Designing a minibinder against a MerR family transcriptional regulator

This site on a MerR family transcriptional regulator from Bacillota poses a problem of mixed chemistry. Proline, tyrosine and leucine side chains lie among positively charged arginine and lysines, so a binder meets nonpolar surface and charge side by side.

Target sequence: MVTISEIAEKLGITTPTLRYYEKLGIIKNIERSTNGIRNYSEKDVNWLQFLLRLKKMKMPLAQIIRYAELRYQGDKTIGERRRILFLQKEHLLSQISELRDSLDYLEQKIQIYNAMEDSQPAHGAELSISKE

Starting binder, 67 residues: QNNEELAEEFFEAMKDIMADLKESYPNGEKLLEILKKYEDKIKAGEIDEDEAFDGFIEEVMELAAEQ

A model of the two together, with the target as the first chain:
Amino acid sequence: MVTISEIAEKLGITTPTLRYYEKLGIIKNIERSTNGIRNYSEKDVNWLQFLLRLKKMKMPLAQIIRYAELRYQGDKTIGERRRILFLQKEHLLSQISELRDSLDYLEQKIQIYNAMEDSQPAHGAELSISKE
Amino acid sequence: QNNEELAEEFFEAMKDIMADLKESYPNGEKLLEILKKYEDKIKAGEIDEDEAFDGFIEEVMELAAEQ
Repeated sequence: MVTISEIAEKLGITTPTLRYYEKLGIIKNIERSTNGIRNYSEKDVNWLQFLLRLKKMKMPLAQIIRYAELRYQGDKTIGERRRILFLQKEHLLSQISELRDSLDYLEQKIQIYNAMEDSQPAHGAELSISKE
Repeated sequence: QNNEELAEEFFEAMKDIMADLKESYPNGEKLLEILKKYEDKIKAGEIDEDEAFDGFIEEVMELAAEQ
């Protein structure tokens, strides 16, 4: 069990961010100590780590809230939760395809310049400055 | 601590939340307008930081539900 300050530091987020997630229903049922301090279980920490990965993938907030609601309903919702993750996977694959196209274009440009540099010694007389 | 300092602390604490919301909502100007409203209420002594946080989140949640 860890306090809100400890988990915020561990995850590199602020304590208001954790309260925000609790207000949204993204994280629920946080235990409190006898002093009223929030204590996060290992299960809560693992969920928060997964949540942060979903956010880094740019999953829409509404989908993250829906995913969290389904998660707290238990194993009966695994099929629908898998569907949500599948749609996010398809989005990521589309982004990868766009980046791959950009990379391919850049590689072609680089290869053109490589051919031009290789041809300069063969086309020019002596590149005397390069021998120095 | 005076109300100006409390408003500044509120704004700094909300920076990560604002960055997250701007990626999720197309109208970042509306989000900033709402944040400034609650910051101004703190400056005026009308609410504390926790009330401002709750009010801000509730308004943003209403925007999310409309989308």

All structures and outcomes here are computed predictions, and none has been tested by experiment.

At the start, the binder's first helix places A13 against target P16, I17 against target P16, T17 and Y20, and L21 against target Y20, while binder D20 forms a salt bridge with target K55. On the third helix, binder D50 pairs with target R19, F53 lies against target R19 and Y20, I57 meets target Y20 and K23, and M61 touches target L24.

Every substitution is in the binder. Each design is made from and compared with the reference, the best design so far, which is initially the starting binder.

What happens with L21Y in the first helix and F53Y in the third?

Prediction: The design is predicted to bind worse, and the reference stays. Both original side chains touch target Y20, and with two tyrosines the binder has no reliable placement. Added bulk or hydroxyl groups that are costly to bury may be responsible.

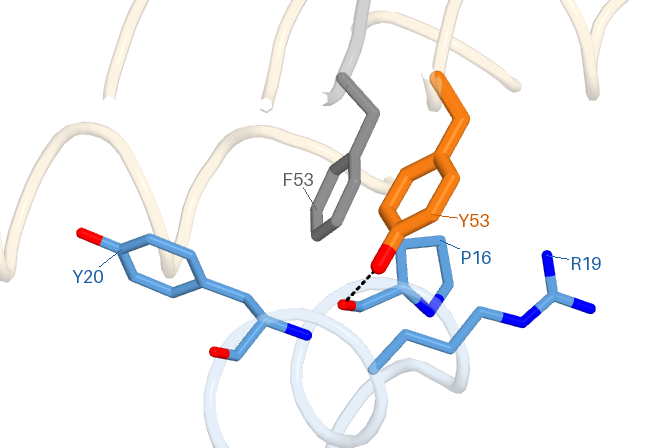
F53Y is shown with the old side chain in gray, the new one in orange, and target P16, R19 and Y20 in blue. In every panel, a dashed line is a polar contact in that particular model; the text counts only contacts that most of the models share.

How does D16Q, alone in the first helix, compare?

Prediction: It ranks lower and is dropped. Binder D16 only grazes target T17, yet the neutral glutamine leaves the binding arrangement uncertain. So slight a contact does not explain the result.

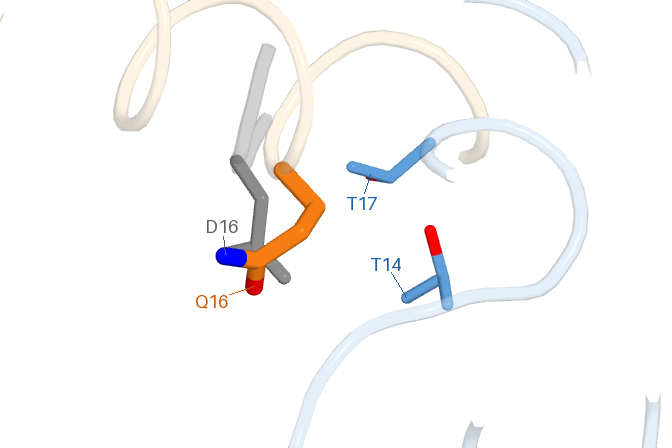
D16Q is shown beside target T14 and T17.

What follows from combining D20M with F53E?

Prediction: Predicted binding is reduced, and neither is kept. Methionine cannot form the salt bridge to target K55, and glutamate replaces the ring lying against target R19 and Y20 with a charge. Either loss could explain why no dependable complex emerges.

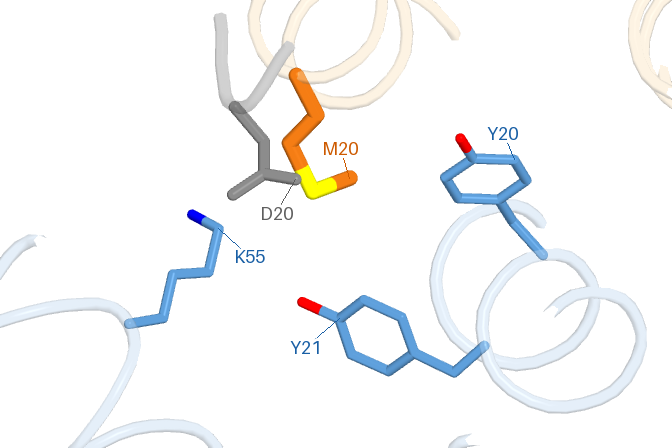
D20M appears with target Y20, Y21 and K55.

How does the binder fare with D20Y and E58W?

Prediction: This pair is predicted to bind worse and is set aside. Tyrosine removes the charge that pairs with target K55, while tryptophan adds bulk at a third-helix position with no consistent target contact. The binder's placement becomes uncertain, plausibly through the lost salt bridge.

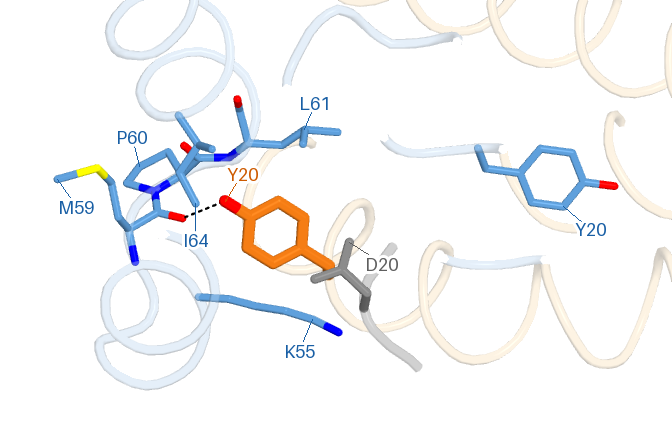
D20Y is drawn among target residues including Y20, K55 and L61.

What do A13F and D20G do in the first helix?

Prediction: Predicted binding is weaker, so the reference stands. The small alanine against target P16 becomes a large ring that may crowd it. Glycine gives up the pairing with target K55 and may loosen the helix. No trustworthy structure is available to separate these effects.

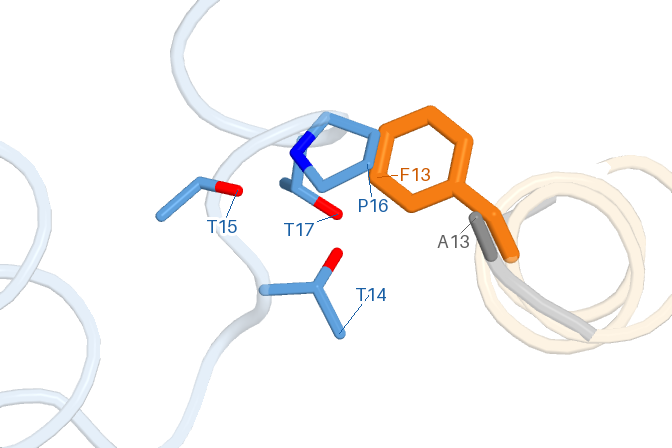
A13F is laid onto the earlier design's pose beside target T14, T15, P16 and T17.

Where does a design with I17V and I57M rank?

Prediction: It ranks higher and becomes the reference. Both new side chains keep contact with target Y20, although binder position 17 loses target P16 and T17, and position 57 loses target K23. Meanwhile, binder M14 comes to rest against target P16. The smaller valine and flexible methionine may let the helices settle differently while staying nonpolar, but neither can be credited alone.

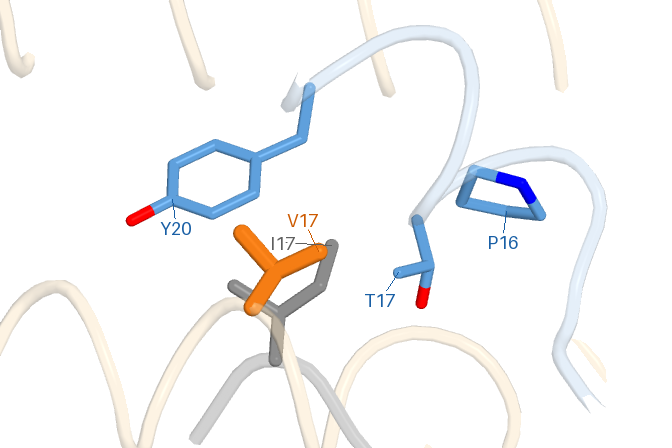
I17V is shown with target P16, T17 and Y20.

What is the effect of A13V together with F53E?

Prediction: Predicted binding is greatly reduced, and both are discarded. In the reference, binder A13 makes a backbone hydrogen bond to target T14 and nestles against T14 and P16, while binder F53 spans target P16, R19, Y20 and K23. The new design cannot be placed reliably. Branched valine may crowd a close fit, and glutamate probably cannot replace the ring's broad surface.

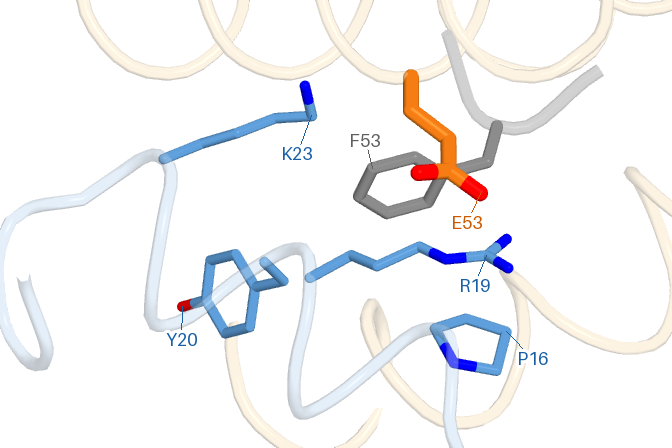
F53E appears among target P16, R19, Y20 and K23.

How do E49L and M57F, both in the third helix, compare with the reference?

Prediction: The design ranks far lower and is not kept. Binder E49 has no lasting target contact, whereas M57 lies against target Y20. A rigid ring that fits poorly in methionine's place is therefore the likelier cause, though the new complex is too uncertain to confirm it.

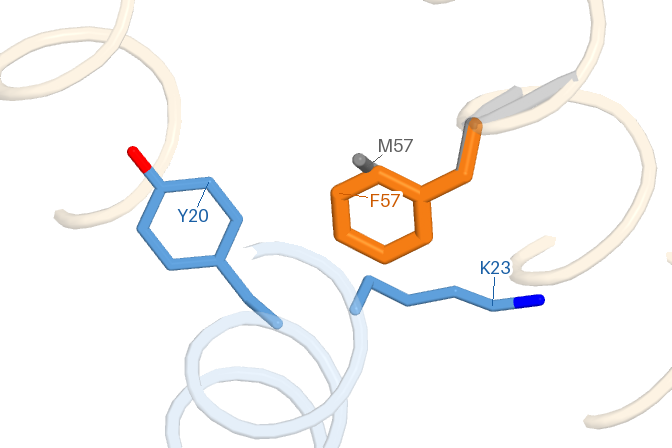
M57F is overlaid on the earlier design's pose near target Y20 and K23.

What happens when the first helix takes V17M and S24I?

Prediction: The design is predicted to bind worse, leaving the reference in place. Binder V17 sits against target Y20 and S24 just brushes target L61, but their replacements have no clear position on the target. Methionine is also nonpolar, so its length may be the difficulty, although the isoleucine could contribute.

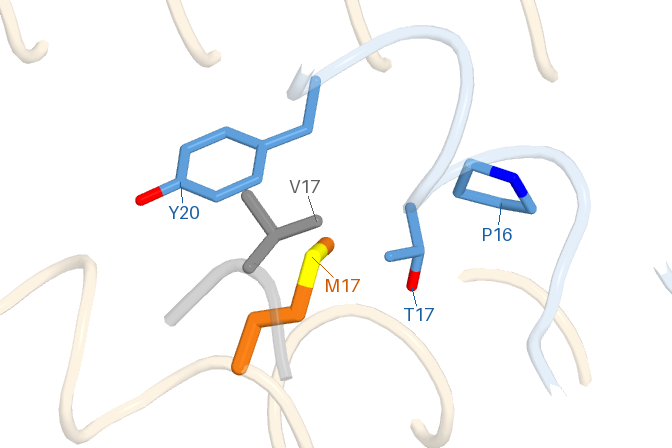
V17M is drawn with target P16, T17 and Y20.

What results from M14K with M61S?

Prediction: Predicted binding is much weaker, and both methionines stay. Lysine puts a charge where binder M14 covers target P16, and serine shortens a side chain that only skims target K23. No convincing complex forms, perhaps mainly because the proline loses a nonpolar partner.

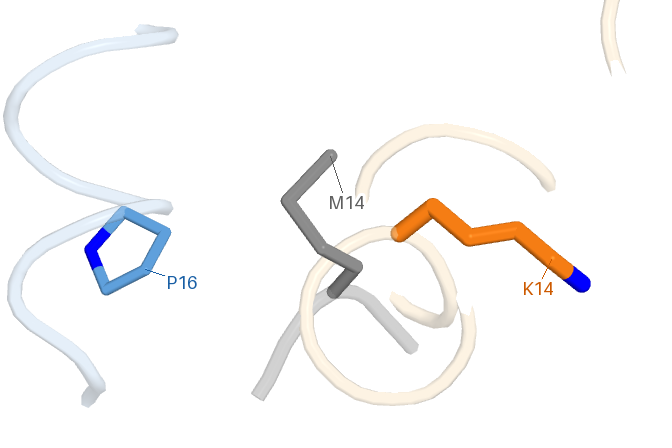
M14K is shown next to target P16.

How does the pairing of V17N and E23Q fare?

Prediction: It ranks far lower and is dropped. In the reference, binder V17 touches target Y20 and binder E23 hydrogen bonds to the backbone of target L61. With the two amides, the docking is uncertain. Asparagine is close to valine in size, so its polarity is a plausible problem beside the aromatic ring.

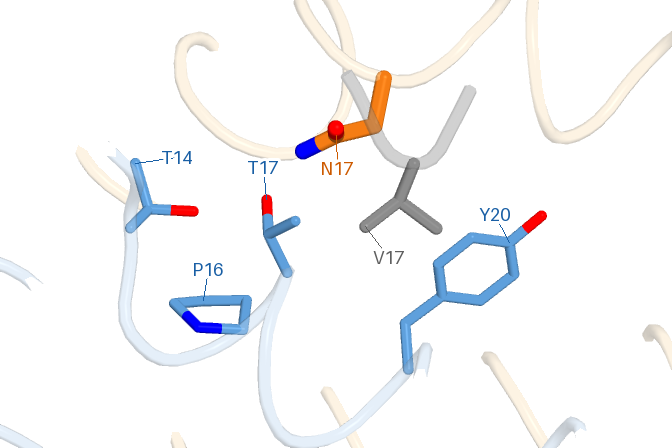
V17N is placed on the earlier design's pose with target T14, P16, T17 and Y20.

What do S24W and M57E do together?

Prediction: This design is predicted to bind far worse and is not carried forward. Tryptophan greatly enlarges a residue at the edge of target L61, and glutamate brings charge to methionine's place against target Y20. Crowding or charge burial could account for the lack of a settled binding arrangement.

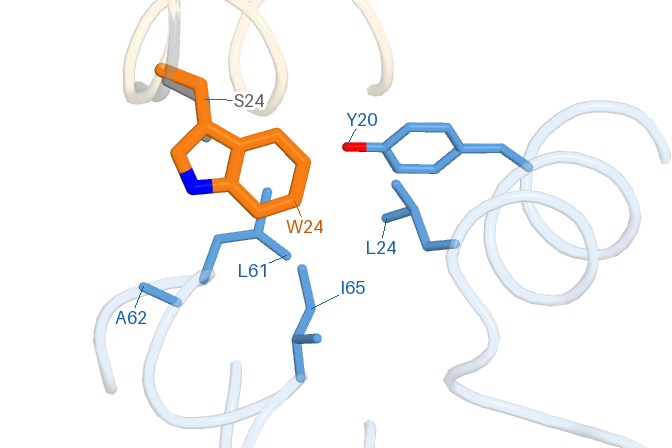
S24W is laid onto the earlier design's pose among target residues including Y20, L24 and L61.

What about M57Q on its own?

Prediction: Predicted binding is sharply reduced, so methionine remains. The contact with target Y20 gives way to a complex with no reliable geometry. Glutamine has similar length and flexibility, so this single substitution suggests that binder position 57 needs nonpolar character as well as reach.

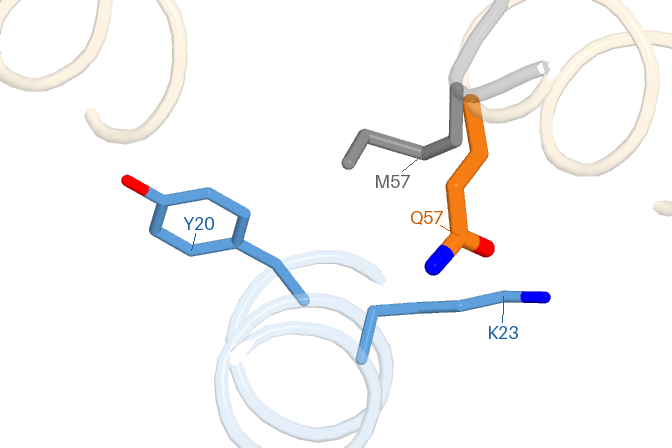
M57Q is overlaid on the earlier design's pose beside target Y20 and K23.

How does D16P in the first helix compare?

Prediction: Predicted binding is improved, and this design becomes the reference. Aspartate only grazes target T17, and the new proline lightly touches target T14 and T17. Removing the charge seems insufficient as an explanation, since D16Q also does that and ranks lower. Proline often disrupts helices, but here its ring may shape the backbone to suit the two threonines.

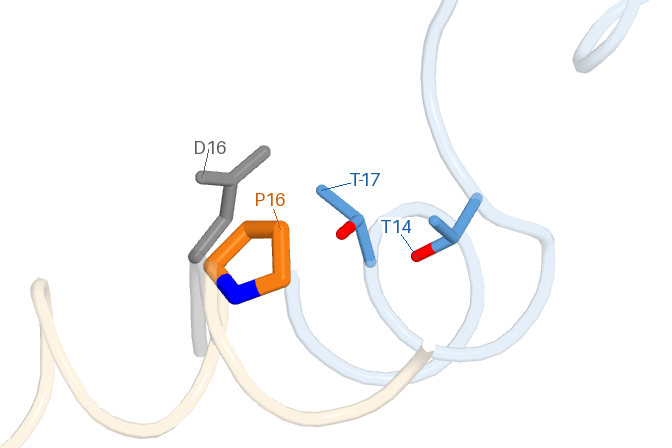
D16P is shown with target T14 and T17.

What is the outcome of D20S with E23I?

Prediction: The design ranks far lower, and neither is adopted. Serine still touches target Y20 and gains a hydrogen bond to it, but the salt bridge to target K55 disappears. Isoleucine loses glutamate's hydrogen bond to the backbone of target L61 and finds no regular partner. The new bond apparently cannot make up for these losses.

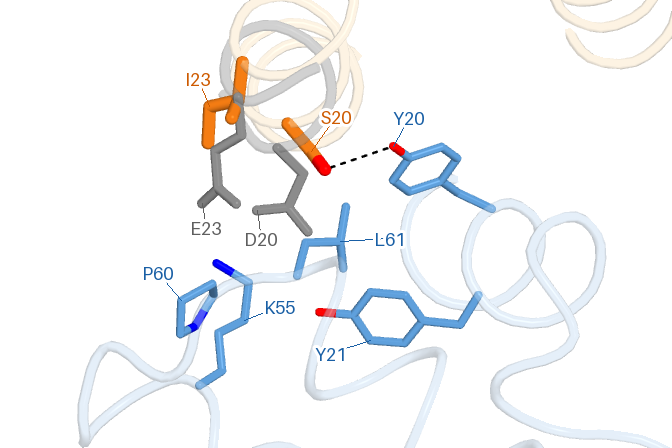
D20S and E23I appear with target Y20, Y21, K55, P60 and L61.

How does the binder respond to V17G and D50F?

Prediction: Predicted binding is far weaker, and the reference holds. Glycine removes the side chain now resting on target P16 and Y20, and phenylalanine removes the acid paired with target R19. A cavity, a looser helix or the lost charge could each leave the binder without a definite position.

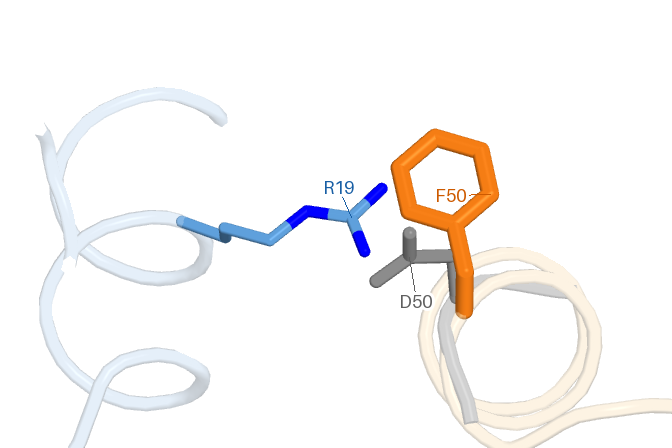
D50F is placed on the earlier design's pose next to target R19.

What comes of S24N at the end of the first helix and Y25L in the adjoining loop?

Prediction: The design is predicted to bind better and becomes the reference. Asparagine rests against target L61, which serine hardly reaches, while binder position 25 has no persistent target contact before or after. Elsewhere, binder V17 gains contact with target T17, binder D20 hydrogen bonds to target Y20, and binder M57 reaches target K23, although binder E23 loses its bond to the backbone of target L61. The benefit may come from this wider adjustment, and either substitution could drive it.

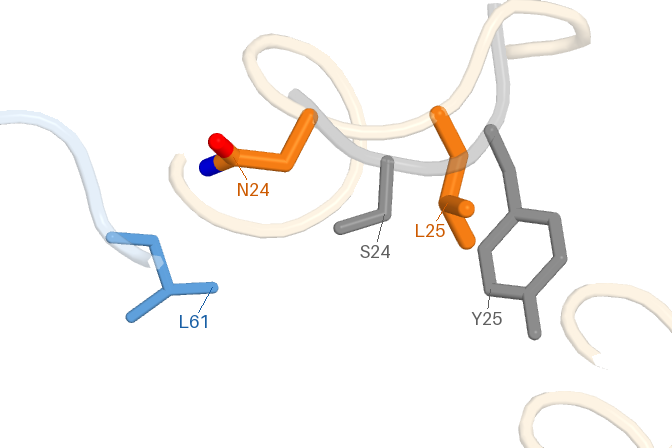
S24N and Y25L are shown with target L61.

Where do L21E and N24M leave the design?

Prediction: It ranks far lower, and both are dropped. Glutamate puts a charge where leucine meets target Y20, and methionine lengthens the side chain against target L61. The complex becomes uncertain, with charge beside the tyrosine ring a likely but unproven cause.

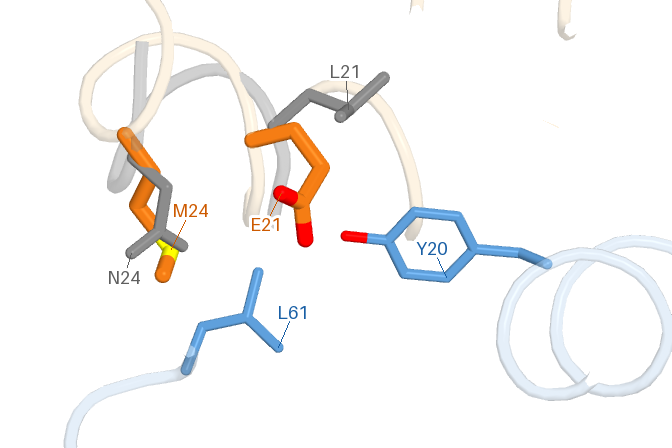
N24M and L21E are laid onto the earlier design's pose with target Y20 and L61.

What happens with D50R and D54E in the third helix?

Prediction: The design is predicted to bind much worse, so the reference is retained. Both aspartates form salt bridges with target R19, and the altered binder has no dependable placement. Arginine probably repels target R19. Glutamate preserves the charge with a longer reach, and its own effect is unknown.

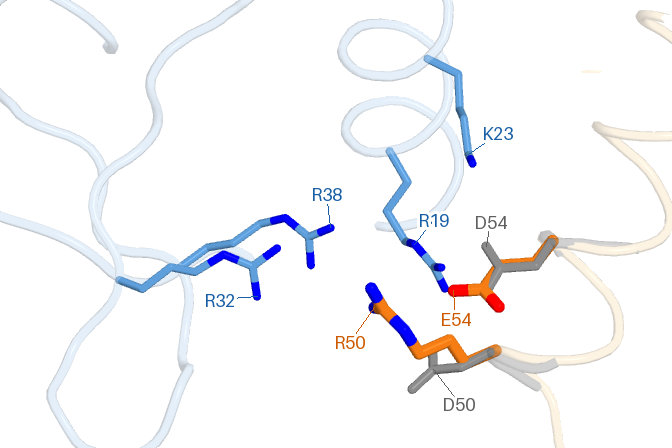
D50R and D54E are overlaid on the earlier design's pose with target R19, K23, R32 and R38.

The best design overall carries D16P, I17V, S24N, Y25L and I57M. It ranks far higher than the starting binder, and its interface is predicted with confidence.

Final sequence: QNNEELAEEFFEAMKPVMADLKENLPNGEKLLEILKKYEDKIKAGEIDEDEAFDGFMEEVMELAAEQ

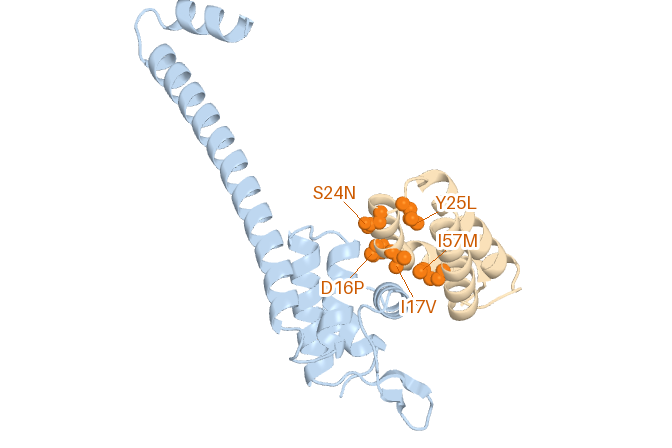
The whole final complex is shown with the target in pale blue, the binder in pale orange, and side chains that differ from the start as orange spheres.

The predictions favor a closely fitted nonpolar surface over target P16 and Y20. The binder supplies it with small A13, compact V17, the longer M14, L21 and M57, and aromatic F53, which also lies along target R19 and K23. Around this core, the favored design places acids opposite positive charges: binder D20 pairs with target K55 and hydrogen bonds to target Y20, while binder D50 and D54 pair with target R19. At the edges, binder A13 and P16 meet target T14, binder N24 meets target L61, and binder M61 meets target K23.

The predictions disfavor polar or charged side chains in the core, extra bulk at binder positions 13 and 57, and removal or reversal of the charges at binder positions 20 and 50. Most of these lessons rest on paired substitutions and remain inferences. The most direct predicted preferences are for proline over aspartate or glutamine at binder position 16, and for nonpolar methionine over glutamine at binder position 57.